Side-chain replacements in a nanobody against Helcococcus acylphosphatase

The target was acylphosphatase from Helcococcus: MSFWDLFKNKKAEEIPVFADSPLKAYECIFEGRVQGVGFRYTVFDYANKLNLQGWVKNLDNGNVEAVIQGPDEKVDHLIKMMDQYSFAKIEKLNKKEIAINEEFEGFEIR

The starting nanobody, numbered sequentially rather than by an antibody scheme, was: QVQLQESGGGLVQAGGSLRLSCAASGSILVILLGGWYRQAPGKEREFVAGISLFGLTYYADSVKGRFTISRDNAKNTVYLQMNSLKPEDTAVYYCAVLGVDGDGGGGGGDGEKEYWGQGTQVTVSS

All structures and shifts in binding described here came from computation, not from experiment.

Round 1. The replacement Leu32→Ala, in the binder's CDR1, ranked far lower than the starting design. Leucine had rested against the target's Tyr41, and with alanine the binder could not be placed reliably. A methyl group was probably too small to cover that ring. The starting sequence remained the working design.

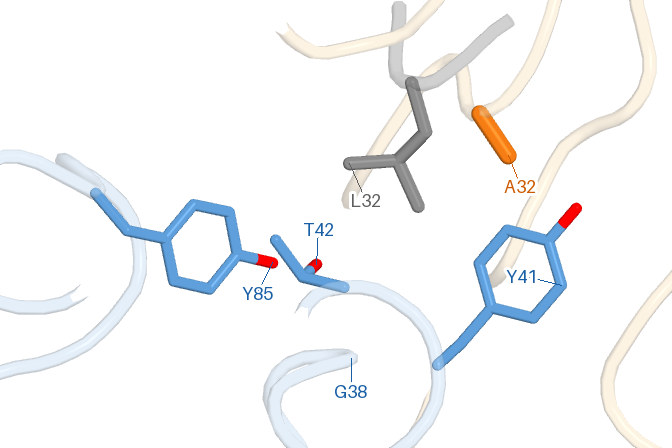
Leu32→Ala, with the old side chain gray, the new one orange, and target residues Gly38, Tyr41, Thr42 and Tyr85 blue. The close-ups each come from a single predicted structure, whose polar contacts are dashed; the description keeps to bonds found in a majority of the models.

Round 2. Leu33→Thr in CDR1 and Gly109→Leu in CDR3 together came out about level with the working design. Leu33 had touched the target's Trp4, Phe7 and Tyr41; threonine met Phe3 and Phe7 and hydrogen-bonded to Tyr41. Leu109, replacing a glycine with little contact, reached target Ile109 and made a backbone hydrogen bond to target Arg40. However, three hydrogen bonds from CDR2 to target Asp45 disappeared, perhaps cancelling the gains. Neither replacement was kept.

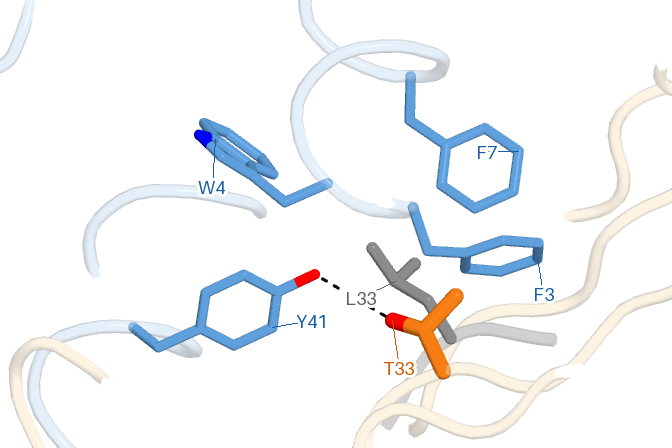
Leu33→Thr beside the target's Phe3, Trp4, Phe7 and Tyr41.

Round 3. Leu98→Ile, in CDR3, left the ranking essentially unchanged. Isoleucine preserved the contact with target Trp4 and added Tyr41. Nearby, the binder's Glu112 engaged the target loop around Gly38 while its Asp110 let go, which suggested an even trade. The working design kept its leucine.

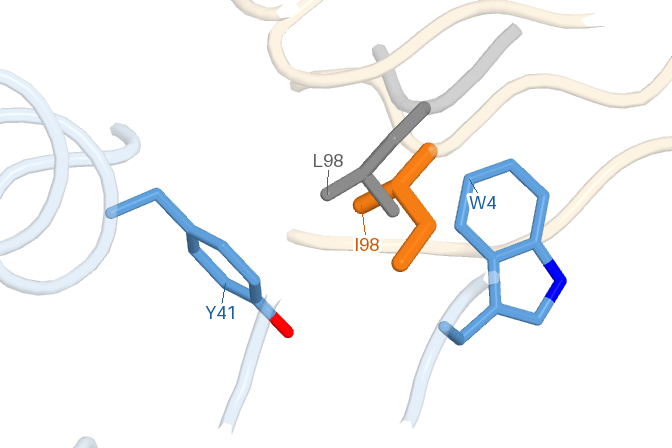
Leu98→Ile with the target's Trp4 and Tyr41.

Round 4. With Val97→Pro and Leu98→Arg in CDR3, the design fell far behind in the prediction. Val97 had made no lasting target contact, Leu98 had leaned on target Trp4, and the variant gave no trustworthy complex. Proline may have distorted the backbone, or arginine may have brought charge into a nonpolar patch. Both were dropped.

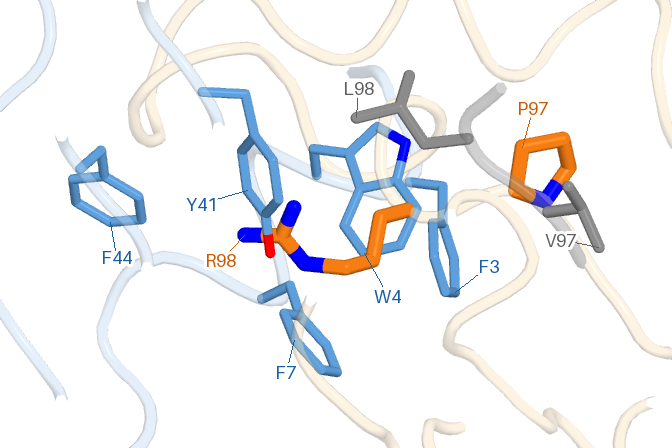
Val97→Pro and Leu98→Arg laid onto the earlier design's pose, near target Phe3, Trp4, Phe7, Tyr41 and Phe44.

Round 5. Leu33→Phe in CDR1, combined with Leu98→Phe in CDR3, ranked higher. Phe33 retained the target's Trp4, Phe7 and Tyr41 and also reached Phe3 and Phe44, while Phe98 exchanged target Trp4 for Phe3 and Tyr41. The larger rings plausibly filled this aromatic cluster better, though neither could be credited alone. The binder's Glu112 again took over from Asp110 at the target loop, and its Tyr37 gained a hydrogen bond to the backbone of target Phe3. This became the working design.

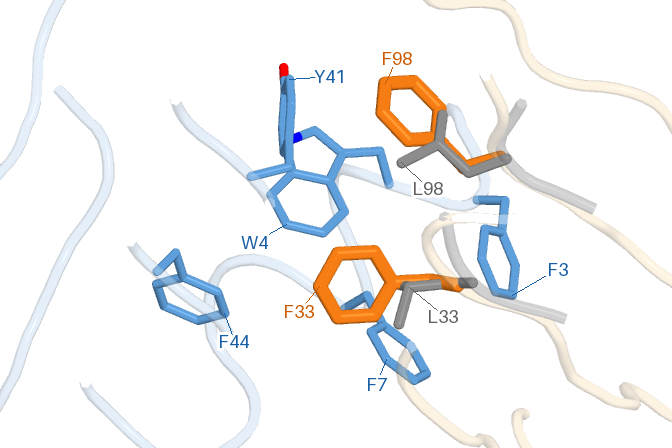
Leu33→Phe and Leu98→Phe among target Phe3, Trp4, Phe7, Tyr41 and Phe44.

Round 6. Leu32→Phe, in CDR1, came out far behind the new working design. Leucine had been sitting against the target's Gly38 and Tyr41, and with phenylalanine the binder's placement became uncertain. Taken with the alanine result, this suggested a site that needed something close to leucine's size and shape, and leucine stayed.

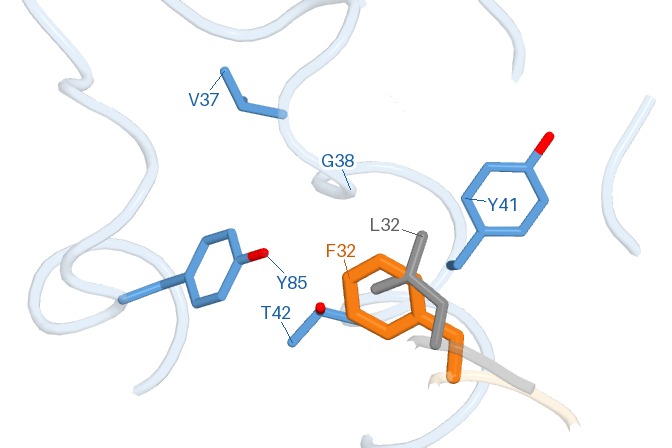
Leu32→Phe near target Val37, Gly38, Tyr41, Thr42 and Tyr85.

Round 7. Another CDR1 replacement, Gly34→Leu, ranked lower and was set aside. Glycine had only grazed the target's Phe3 and Phe7, and leucine found no consistent partner. The contacts explained little, although the added bulk may have disturbed the binder's own packing.

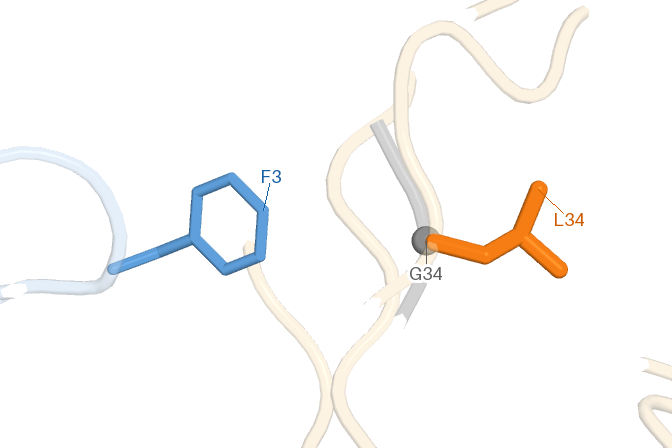
Gly34→Leu with the target's Phe3.

Round 8. Pairing Ile51→Met in CDR2 with Val97→Arg in CDR3 put the design far lower. Met51 lost a faint contact with target Phe7, and Arg97, like valine, merely brushed target Phe3. Elsewhere, hydrogen bonds vanished between binder Tyr37 and target Phe3, and between the backbone of binder Phe54 and target Lys49. The harm therefore seemed indirect, and neither replacement was carried forward.

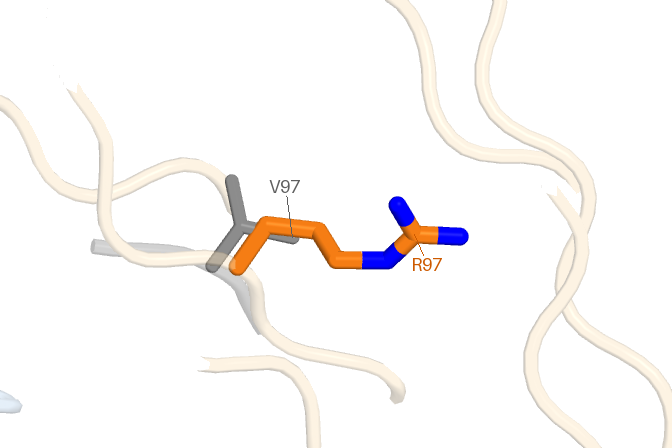
Val97→Arg, with no target residue near enough to be drawn.

Round 9. Glu112→Tyr, in CDR3, ranked far lower. Glutamate had lain against the target's Gly36, Gly38 and Tyr41, hydrogen-bonded to the backbone of Val37 and Gly38, and formed a salt bridge with Arg40. Tyrosine held none of these, although binder Asp110 picked up the salt bridge. A bulky neutral ring apparently could not stand in for a carboxylate facing backbone amides, so Glu112 remained.

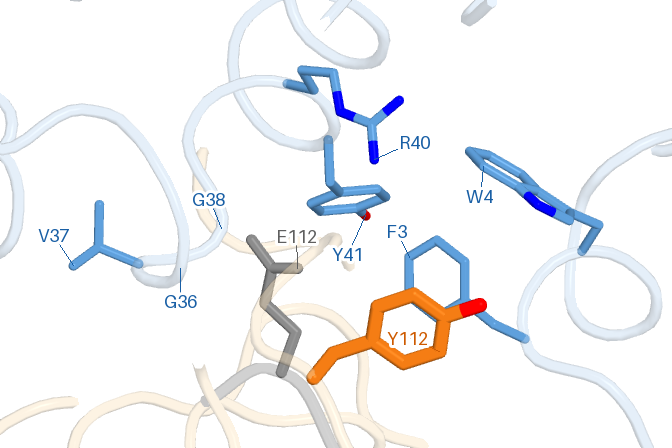
Glu112→Tyr with target residues including Gly36, Val37, Gly38, Arg40 and Tyr41.

Round 10. Tyr58→Arg, in CDR2, came out ahead in the prediction. Tyrosine had lain along the target's Phe7, Lys10, Lys11 and Ala12. Arginine kept Phe7 and Lys10 and added a hydrogen bond to the backbone of target Leu6, while the binder's framework Phe47 shifted from target Phe7 to Phe3 and Leu6. Exposed carbonyls at a helix end suit a positively charged donor, which may have outweighed the nearby like charge of Lys10. Arg58 joined the working design.

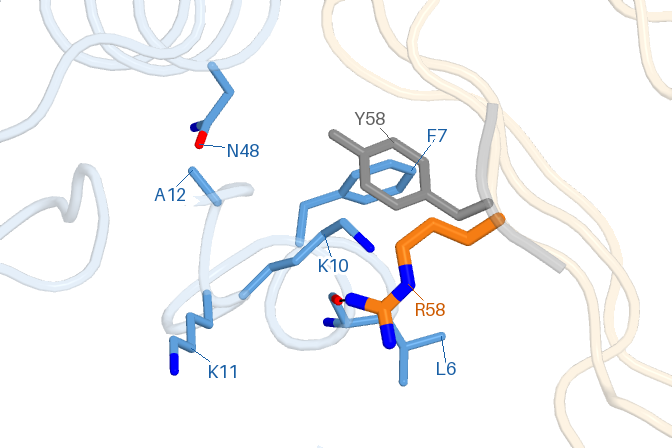
Tyr58→Arg beside target Leu6, Phe7, Lys10, Lys11, Ala12 and Asn48.

Round 11. The CDR3 replacement Glu112→Asp fell far behind. Aspartate touched and hydrogen-bonded to target Tyr41, but lost glutamate's bonds to the backbone of Val37 and Gly38. Binder Leu32 also lost touch with Gly38. Since the charge was the same, reach was the likely problem, aspartate being one methylene shorter. Glutamate was retained.

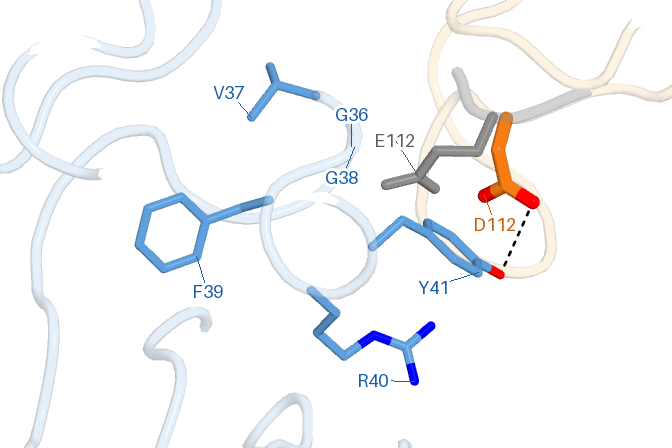
Glu112→Asp with the target stretch from Gly36 to Tyr41.

Round 12. Ser52→Val in CDR2 and Phe98→Trp in CDR3 together ranked far lower. Serine had hydrogen-bonded to target Asp45, and phenylalanine had nestled against target Trp4 and Tyr41. Valine lacks the hydroxyl and tryptophan may have been too large, but no dependable structure emerged to help separate these explanations. The pair was discarded.

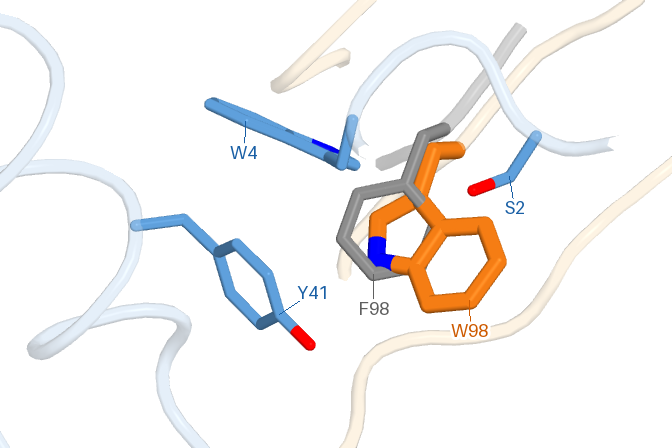
Phe98→Trp near target Ser2, Trp4 and Tyr41.

Round 13. Leu32→Phe was tried in CDR1 again, now alongside Arg58, and came out far behind. Leucine's fit against target Gly38 and Tyr41 once more gave way to an uncertain complex. The change in CDR2 had apparently made no room for a ring here, and the working design stood.

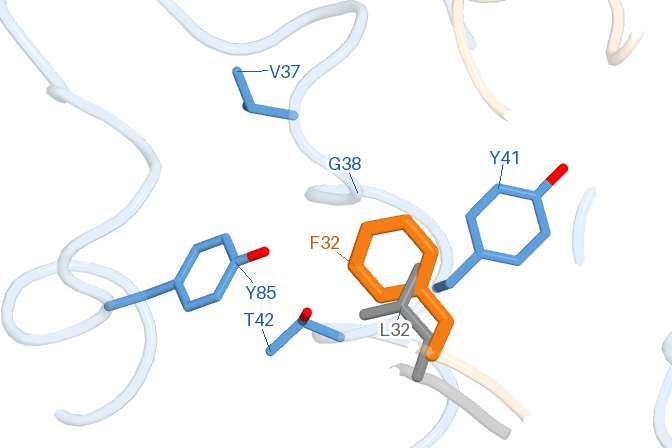
Leu32→Phe with the target's Val37, Gly38, Tyr41, Thr42 and Tyr85.

Round 14. A variant carrying Gly34→Asp in CDR1 and Leu53→Phe in CDR2 ranked far lower. Phe53 reached the target's Tyr85 and Phe87, but the backbone hydrogen bond from position 53 to target Asp45 was gone, as was the bond from binder Arg58 to target Leu6. Asp34, like glycine, scarcely met target Phe3. The lost bonds or a poorly accommodated aspartate could have been responsible, and neither replacement was kept.

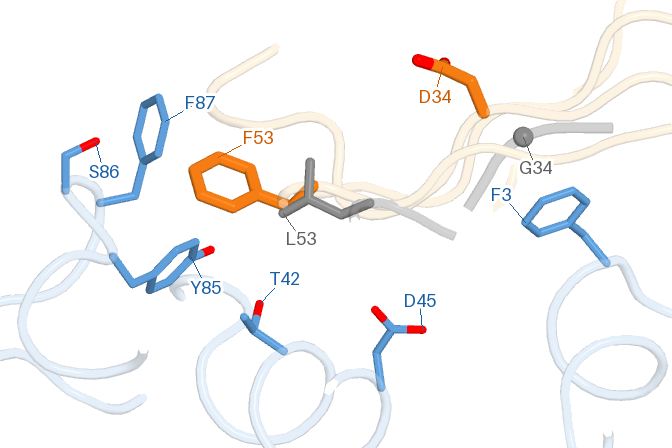
Gly34→Asp and Leu53→Phe with target residues including Phe3, Asp45, Tyr85 and Phe87.

Round 15. Gly35→Lys, in CDR1, ranked higher. Glycine had hardly reached target Phe3, whereas lysine settled against it, presumably using the hydrocarbon part of its side chain. The binder's Tyr37 and Phe47 gave up their contacts with that ring, and its Arg58 stopped packing against target Lys10, so the source of the gain was not certain. Lys35 entered the working design.

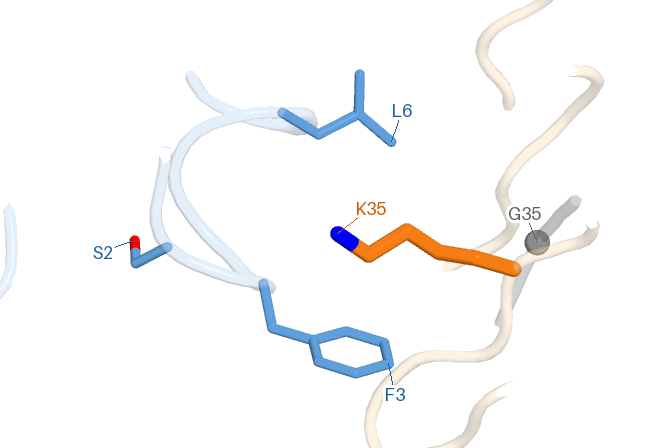
Gly35→Lys beside target Ser2, Phe3 and Leu6.

Round 16. Phe33→Arg in CDR1 with Val97→Arg in CDR3 came out far behind and was not adopted. Phe33 had touched the target's Phe3, Trp4, Phe7, Tyr41 and Phe44, while Val97 had only skimmed Phe3. The variant had no convincing placement. A charge in the aromatic cluster was a likely cause, but Arg97 had also been part of the large drop in round 8.

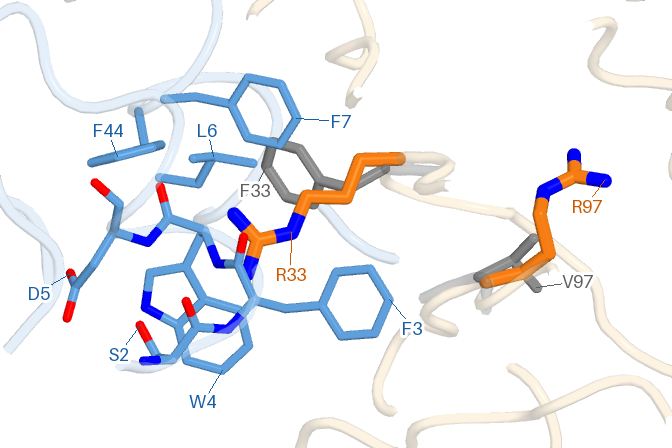
Phe33→Arg and Val97→Arg laid onto the earlier design's pose, near target residues including Phe3, Trp4, Phe7 and Phe44.

The best design was that of round 15, which carried Leu33→Phe, Gly35→Lys, Tyr58→Arg and Leu98→Phe. It ranked far higher than the start and had a confidently predicted interface.

Its sequence was: QVQLQESGGGLVQAGGSLRLSCAASGSILVILFGKWYRQAPGKEREFVAGISLFGLTRYADSVKGRFTISRDNAKNTVYLQMNSLKPEDTAVYYCAVFGVDGDGGGGGGDGEKEYWGQGTQVTVSS

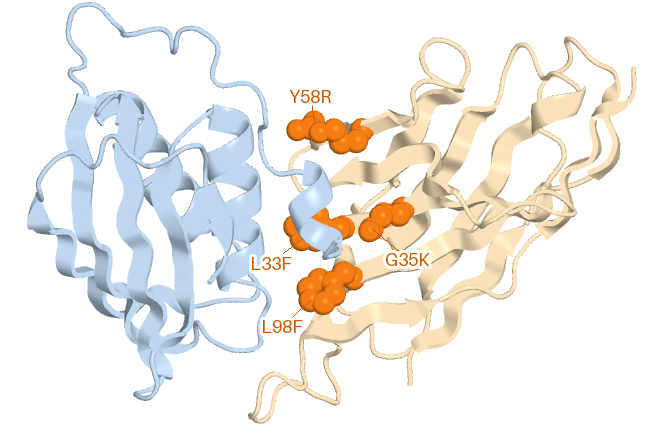
The final complex, with the target pale blue, the binder pale orange, and side chains that differ from the start as orange spheres.

Overall, the predictions favored a binder that covered the target's aromatic cluster of Phe3, Trp4, Phe7, Tyr41 and Phe44. Phenylalanines at binder positions 33 and 98 did this as a pair, with a long lysine at 35 against Phe3 and a leucine at 32 against Tyr41. Around them, the binder's Leu29, Val30, Phe54 and Leu56 supplied nonpolar contacts that were never varied.

The favored polar groups were precisely placed: glutamate at binder position 112 reached the backbone of target Val37 and Gly38, and arginine at 58 reached that of target Leu6 and Phe7. The best design also kept hydrogen bonds from Ser52 and the CDR2 backbone to target Asp45, although their value was never isolated.

The predictions went against alanine or phenylalanine at binder position 32, aspartate or tyrosine at 112, and leucine in place of Gly34. Arginine at 33, 97 or 98, proline at 97, aspartate at 34, valine at 52 and tryptophan at 98 also looked best avoided, though each was tried only alongside another replacement.